Biochemist: What surface of the target does this binder cover? The target is the nucleoid-associated protein DRP44_00680 from a candidate division TA06 bacterium, and the starting design is a 91-residue minibinder.

Target: MFDDIFKKAKEFKEKLDKMQQELENETFETIVGGGLIKIISNGKGDILSIDIDESLLSPDKKELLSGLIISGLQSSQEKVKHITEEKMKDLQINLPGFPFGYEHN

Starting design: SEKKEELLELAEIYENIAKDAAERYLNPIIRKALIEFVEKFFKELKEKIKEGKSLDSLEDKLKPDNYPPQFHFIIEILEVALNFIIEEVAN

Predicted starting complex, target first:
């Protein structure tokens, strides 16, 4: 037999599992270098793939390649930050007994 | 006491929830770092509960700006867990 406080933890776990699955399935593309680098990421910040145009695969392009990858990863991380912030707001709003006071004043 | 034991059990439940979430990260370096972060946080939380100390200082360990974005989802989980436990201590 569980207390109300342990019931809250189980409800949080259930909502968290659903939200985490949504973040994992929320894939997006980041394109830099006019299409020469394409990065696929998900809402949790996993890097799923990096597509590098063959024109960047020569020794004289080493610094350009590295710079474009860095730029793409930075842009991808900013998108992850935004996605995560929006999803966690939804979790907090729907958690029983936890931010309802602000929304039901 | 019974309250302390309930708080420790609740902390254990939230620790497992956070570790389960961290286990689903695909990058093994990030996954290991997140699991270690969660374990360290809950070790300190449980020690403070056992000693009857204030939990307020733990909030400073969860400032998102001190961590890369890959940590932010787990940090939000820890913030929710900490807030629930602080409320139960106050009652």
């Amino acid at each position: 037999m569980f207390d109300d406080i342990f019931k809250k933890a189980k409800e949080f776990k259930e909502k968290l599992d659903k939200m985490q699955q949504e973040l994992e399935n929320e894939t997006f593309e980041t394109i830099v270098g006019g299409g020469l680098i394409k990065i696929i990421s998900n809402g949790k910040g996993d890097i799923l793939s990096i597509d590098i145009d063959e024109s960047l695969l020569s020794p004289d392009k080493k610094e350009l390649l590295s710079g474009l990858i860095i730029s793409g990863l930075q842009s991808s991380q900013e998108k992850v930050k935004h996605i995560t912030e929006e999803k966690m707001k939804d979790l907090q709003i729907n958690l029983p007994g936890f931010p309802f006071g602000y929304e039901h004043n | 006491s019974e309250k302390k034991e309930e708080l420790l059990e609740l902390a254990e439940i939230y620790e497992n929830i956070a570790k389960d979430a961290a286990e689903r990260y695909l990058n093994p370096i990030i996954r290991k770092a997140l699991i270690e972060f969660v374990e360290k946080f809950f070790k300190e939380l449980k020690e403070k509960i056992k000693e009857g100390k204030s939990l307020d200082s733990l909030e400073d360990k969860l400032k998102p700006d001190n961590y890369p974005p890959q940590f932010h989802f787990i940090i939000e989980i820890l913030e929710v867990a900490l807030n629930f436990i602080i409320e139960e201590v106050a009652n």

Structural biologist: It covers a mostly helical surface. The binder's first and fourth helices lie against target Ile5, Phe6, Phe12, Leu16, Gln20 and Met88, while a binder loop meets the target loop carrying Lys44 and Asp46. All structures and binding changes here are computed, not measured.

Biochemist: What happens with p.Ile13Asp, where the binder's first helix rests against target Phe6?

Structural biologist: Predicted affinity is far lower. The binder can't be placed reliably, so its new contacts are unknown. A negative charge may be costly beside that aromatic ring, which offers little to replace the water around a carboxylate.

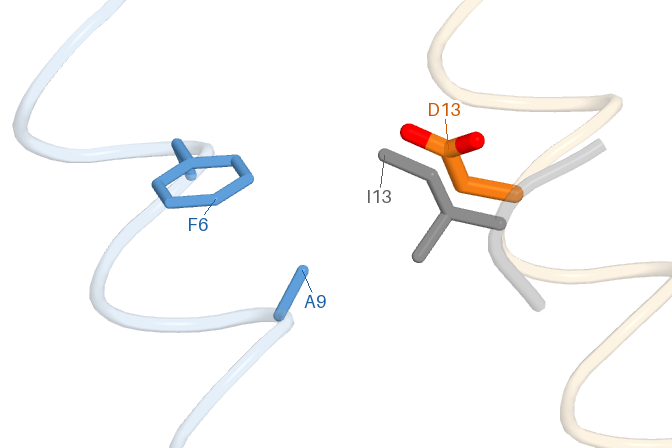
Binder edit p.Ile13Asp near target Phe6 and Ala9, with the old side chain gray, the new one orange and target residues blue. Throughout, dashed lines are the polar contacts of just the one model drawn; some don't hold up in repeat predictions, and the text doesn't count them.

Biochemist: What about p.Phe73Tyr with p.Asn83Asp, in the fourth helix?

Structural biologist: Binder Phe73 nestles among target Leu16, Gln20, Leu23 and Met88, while Asn83 has no lasting partner. Computed binding goes down. Tyr73 keeps those neighbors and adds target Met19 and Thr84, and Asp83 meets target Pro99. The hydroxyl may suit such greasy surroundings poorly, but either edit could be responsible.

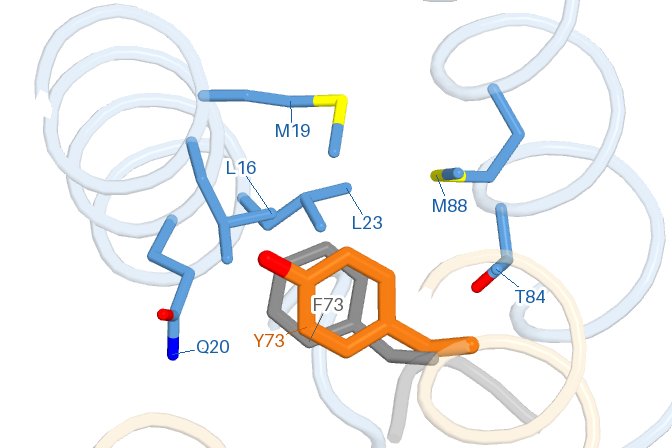
Binder edit p.Phe73Tyr among target Leu16, Met19, Gln20, Leu23, Thr84 and Met88.

Biochemist: And p.Pro69Tyr with p.Phe84Leu, in the same helix?

Structural biologist: Binder Pro69 touches target Gln77, and Phe84 lies against target Lys8. The pair is predicted to be harmless, with no gain to carry forward. Tyr69 still meets Gln77, while Leu84 only grazes target Phe98. Neither original ring seems essential, unless the effects cancel.

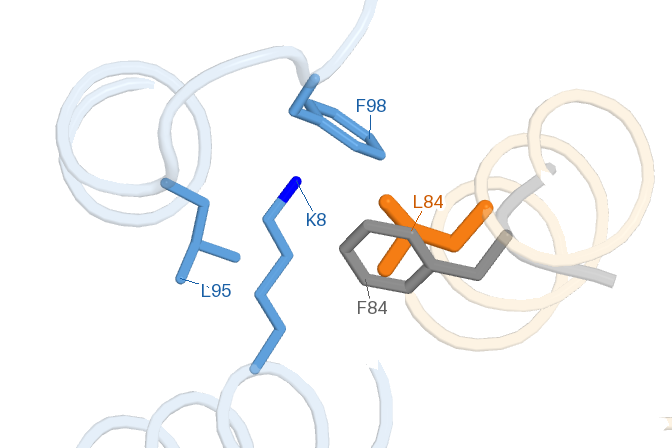
Binder edit p.Phe84Leu with target Lys8, Leu95 and Phe98.

Biochemist: In the binder's loop, Asn27 just brushes target Asp46. How does p.Asn27Arg fare?

Structural biologist: Computed binding goes down sharply, and the binder's position becomes uncertain. Arginine near aspartate sounds attractive, and the contacts don't explain the loss. Asparagine might support the loop's shape.

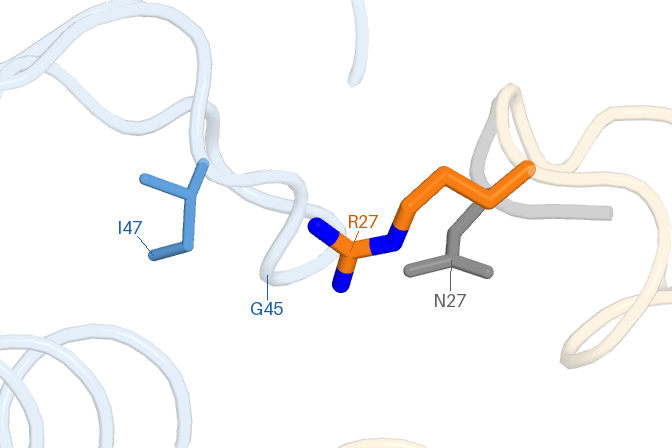
Binder edit p.Asn27Arg near target Gly45 and Ile47.

Biochemist: What of p.Tyr25Val with p.Leu26Arg?

Structural biologist: In that loop, binder Tyr25 leans on target Lys44, and Leu26 touches target Asp46 and makes a backbone hydrogen bond to it. The combination is predicted to be very harmful, leaving no dependable arrangement to inspect. A branched valine or a new charge could unsettle the loop, but this design doesn't separate them.

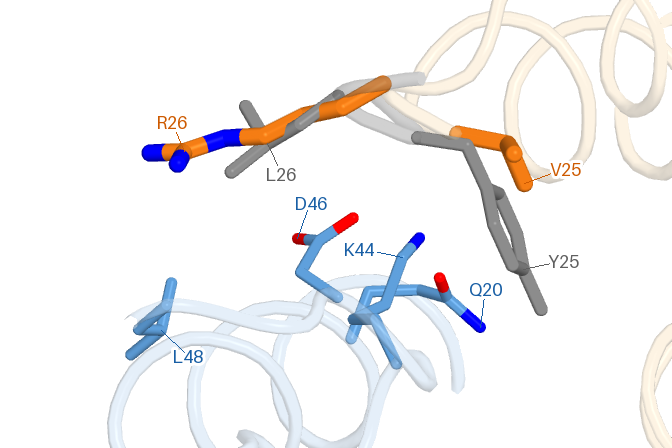
Binder edits p.Tyr25Val and p.Leu26Arg with target Gln20, Lys44, Asp46 and Leu48.

Biochemist: And p.Leu26Ile alone, at that contact with target Asp46?

Structural biologist: Predicted affinity is about the same, so leucine stays. Ile26 preserves both the contact and the hydrogen bond, plausibly because a similarly sized side chain leaves the backbone in place.

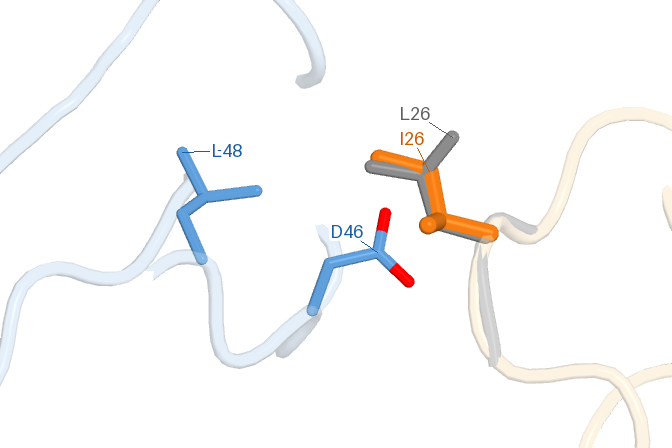
Binder edit p.Leu26Ile beside target Asp46 and Leu48.

Biochemist: Binder Gln70, in the fourth helix, lightly touches target Gly45 and Gln77. What does p.Gln70Asp do?

Structural biologist: It gives much lower predicted affinity, with no trustworthy placement. Those slight contacts hardly account for it. Aspartate is shorter, charged and generally less favorable within helices, any of which might matter.

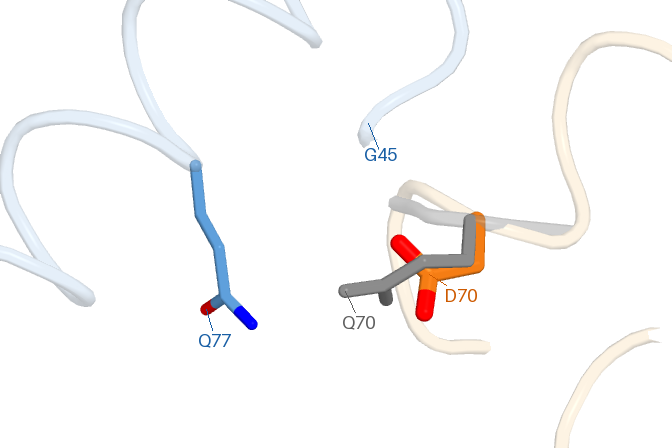
Binder edit p.Gln70Asp, overlaid on the earlier design's pose, near target Gly45 and Gln77.

Biochemist: What about p.Arg24Asn, in the first helix?

Structural biologist: Binder Arg24 lies along target Gln20 and forms a salt bridge with target Glu24, though it also sits near the target's positive Lys44. Computed binding goes down, and the complex is poorly defined. Short, neutral asparagine can't make that bridge, which probably costs more than relieving the repulsion saves.

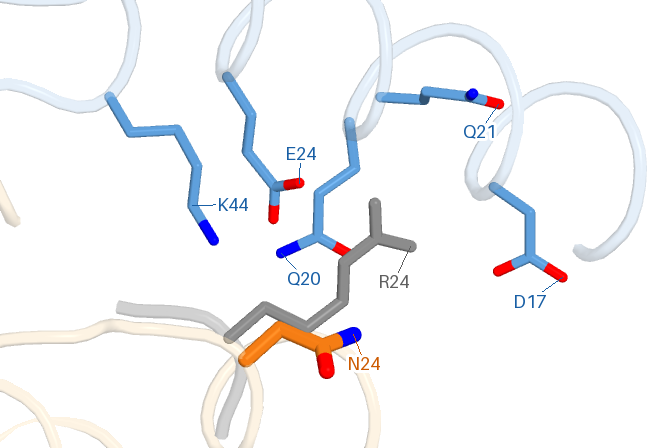
Binder edit p.Arg24Asn with target Asp17, Gln20, Glu24 and Lys44.

Biochemist: How about p.Tyr25His, changing the ring against target Lys44?

Structural biologist: Predicted affinity is essentially unchanged, and the starting sequence remains the best design so far. His25 only skims Lys44, and binder Arg24 is no longer close to that charge. Binder Glu76 and Glu79 gain hydrogen bonds to target His104. These gains may offset the looser packing.

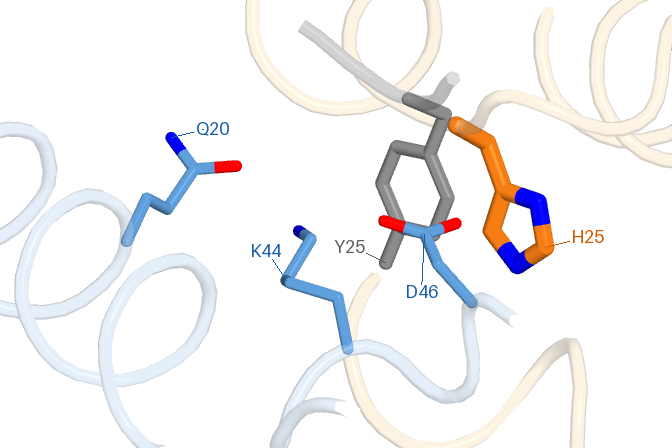
Binder edit p.Tyr25His near target Gln20, Lys44 and Asp46.

Biochemist: And p.Leu26Phe together with p.Phe73Tyr?

Structural biologist: Binder Leu26 holds target Asp46, and Phe73 sits among target Leu16, Gln20, Leu23 and Met88. This pair is predicted to be harmful, and the new contacts are too uncertain to read. Both designs containing Tyr73 lose ground, which casts suspicion on the hydroxyl, though neither isolates it.

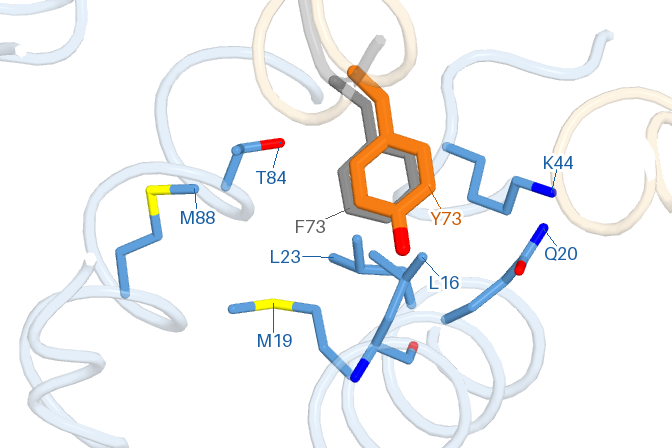
Binder edit p.Phe73Tyr with target Leu16, Gln20, Leu23, Lys44 and Met88.

Biochemist: Binder Glu76, in the fourth helix, rests on target Met88. What comes of p.Glu76Leu?

Structural biologist: Computed binding goes up, making this the best design so far. Leu76 keeps Met88 and reaches target Leu91, while binder Arg24 gains a backbone hydrogen bond to target Lys44. Methionine and leucine form an oily patch, which likely welcomes a hydrocarbon side chain more than a carboxylate.

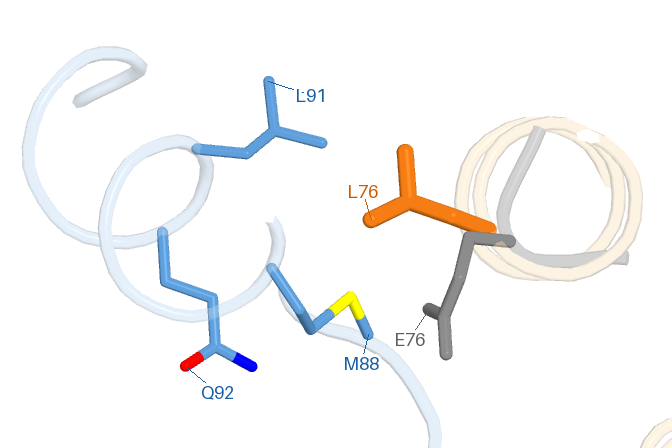
Binder edit p.Glu76Leu beside target Met88, Leu91 and Gln92.

Biochemist: With Leu76 in place, what do p.Ile13Thr and p.Phe73Leu do?

Structural biologist: Binder Ile13 touches target Phe6, and Phe73 now contacts target Leu16, Met19, Gln20 and Leu23. Predicted affinity is higher, and both edits carry forward. Thr13 retains Phe6, and Leu73 keeps all but Leu23. Binder Leu10, Ile17 and Leu76 pick up target Phe6, Ala9 and Phe100 respectively, while contacts with target Gly45 and Val80 and the new bond to Lys44 disappear. Smaller side chains may let the helices settle differently, but neither edit can claim the gain alone.

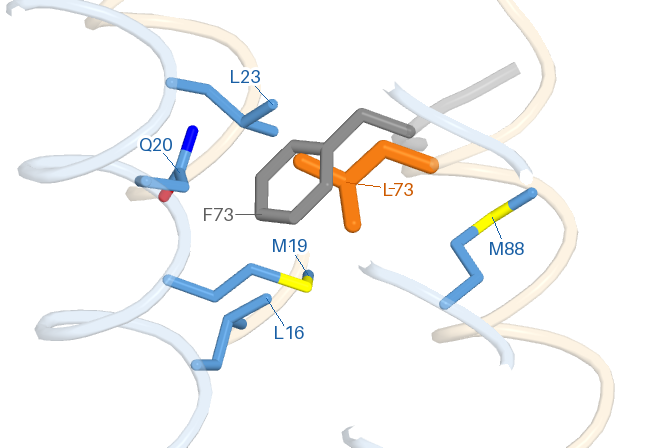
Binder edit p.Phe73Leu among target Leu16, Met19, Gln20, Leu23 and Met88.

Biochemist: Building on that, what about p.Leu26Tyr, where the backbone bonds to target Asp46?

Structural biologist: Computed binding holds steady, so the edit isn't kept. Tyr26 makes only glancing contact with Asp46 and loses the hydrogen bond, suggesting that this bond is dispensable here.

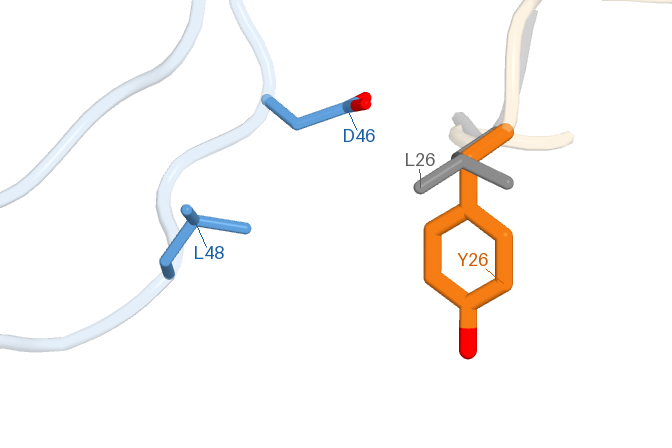
Binder edit p.Leu26Tyr near target Asp46 and Leu48.

Biochemist: Binder Val80 sits against target Phe12 and Phe100. What follows from p.Val80Gly?

Structural biologist: Predicted affinity is lower. Gly80 loses both rings and merely brushes target Phe98. Nearby, binder Leu76 trades target Phe100 for Phe98, Asn83 loses a hydrogen bond to the backbone of target Pro99, and Phe84 leaves target Lys8. Glycine probably leaves a hollow and loosens the fourth helix.

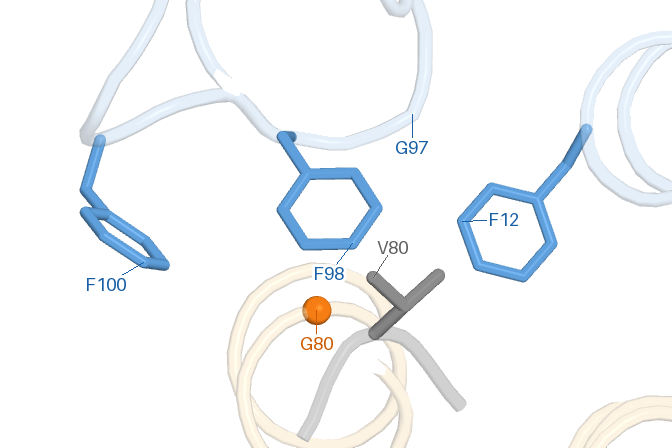
Binder edit p.Val80Gly with target Phe12, Gly97, Phe98 and Phe100.

Biochemist: And p.Ile17His with p.Glu88Pro?

Structural biologist: Binder Ile17, in the first helix, fits against target Ala9, Phe12 and Lys13, and Glu88, in the fourth, touches target Ile5. Together the edits are predicted to be harmful. His17 keeps Lys13 and hydrogen-bonds to Ala9's backbone but gives up Phe12, while Pro88 meets target Phe2. Lost hydrophobic packing could be the cause, as could proline disturbing the helix.

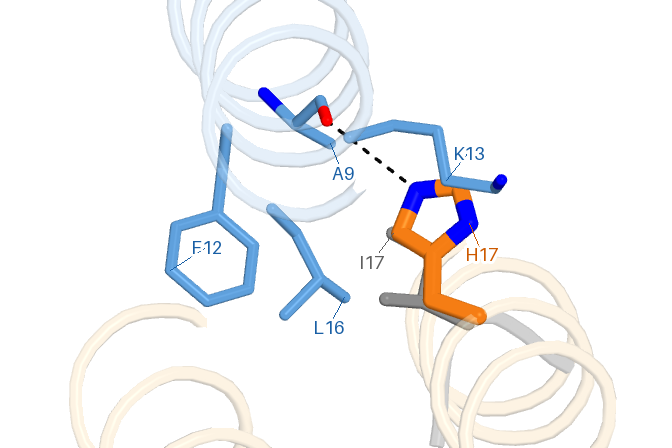
Binder edit p.Ile17His beside target Ala9, Phe12, Lys13 and Leu16.

Biochemist: How does p.Ile77Phe with p.Glu88Thr compare?

Structural biologist: Binder Ile77 presses on target Phe12 and Leu16, and Glu88 on target Ile5. Computed binding goes down steeply. Both replacements keep those partners, so the contacts offer no clear explanation, though binder Ile17 loses target Ala9 amid gains elsewhere. The larger ring might wedge the helices apart, but threonine could contribute too.

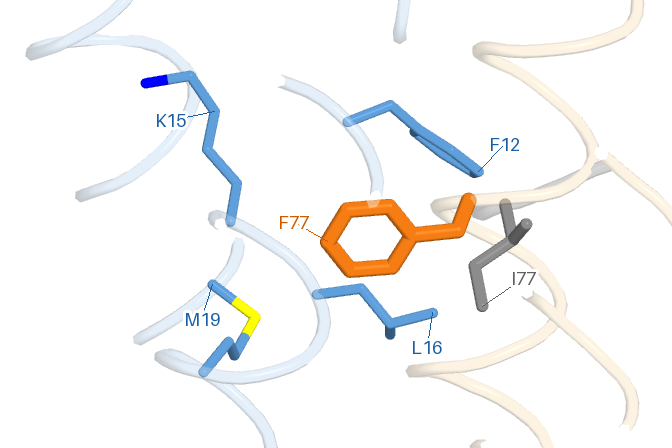
Binder edit p.Ile77Phe with target Phe12, Lys15, Leu16 and Met19.

Biochemist: Early in the first helix, binder Glu6 contacts target Phe2. What about p.Glu6Lys?

Structural biologist: It is predicted to be helpful and joins the best design so far. Lys6 has no persistent target partner, so direct contacts don't explain the gain. Removing a negative charge near the target's Asp3 and Asp4 is one possibility.

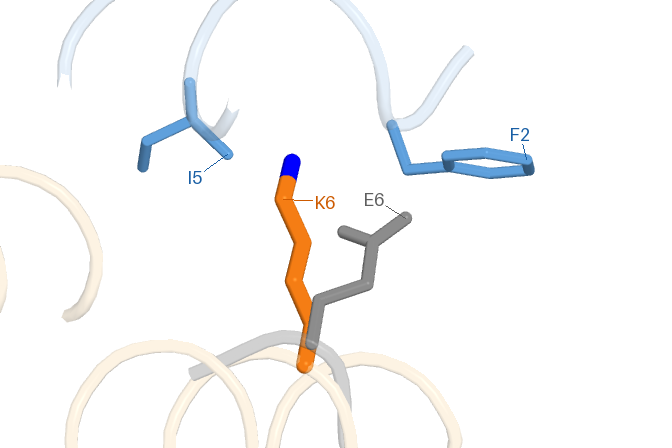
Binder edit p.Glu6Lys near target Phe2 and Ile5.

Biochemist: And p.Lys6Met with p.Thr13Asn?

Structural biologist: Binder Lys6 is unengaged, and Thr13 now only grazes target Phe6 and Ala9. Predicted affinity hardly moves, and neither edit is kept. Met6 and Asn13 both contact Phe6. These positions appear to tolerate different uncharged side chains, and added contact need not bring a benefit.

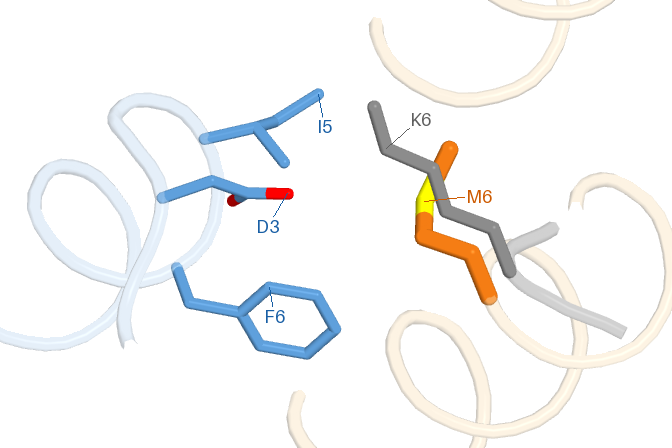
Binder edit p.Lys6Met with target Asp3, Ile5 and Phe6.

Biochemist: Which design comes out best overall?

Structural biologist: The one carrying p.Glu6Lys, p.Ile13Thr, p.Phe73Leu and p.Glu76Leu. Its predicted affinity is far higher than the starting design's, and its interface is modelled with confidence.

Final design: SEKKEKLLELAETYENIAKDAAERYLNPIIRKALIEFVEKFFKELKEKIKEGKSLDSLEDKLKPDNYPPQFHLIILILEVALNFIIEEVAN

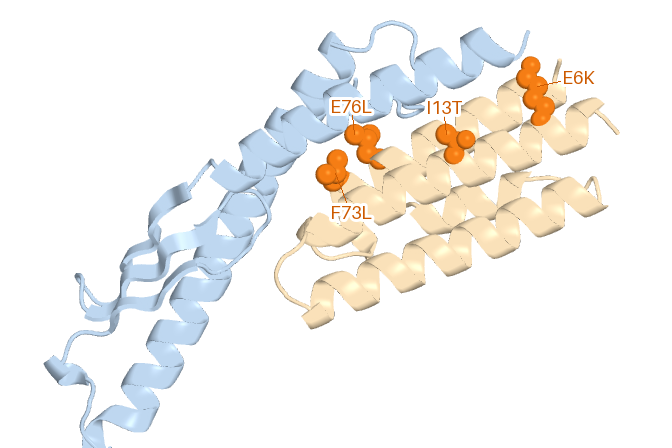
The final complex, with the target pale blue, the binder pale orange and side chains that differ from the start as orange spheres.

Biochemist: So what does this target want from a binder?

Structural biologist: The predictions favor a core of medium-sized aliphatic side chains. Binder Ile17, Ile77 and Val80 surround target Phe12, Leu73 meets target Leu16 and Met19, and Leu76 covers target Met88 and Phe100. Single edits support hydrophobic side chains at binder positions 76 and 80, whereas the evidence at 17, 73 and 77 comes from pairs.

Around that core, they favor keeping binder Arg24 for salt bridges with target Asp17 and Glu24, Gln70 for a hydrogen bond to target Gln77, and Asn27 in the loop. Binder position 6 does better with lysine than glutamate, while 25 accepts histidine and 26 accepts isoleucine or tyrosine.

They argue against aspartate at binder positions 13 or 70, asparagine at 24, arginine at 27 and glycine at 80. With less certainty, they also discourage histidine at 17, tyrosine at 73, phenylalanine at 77, and valine at 25 combined with arginine at 26.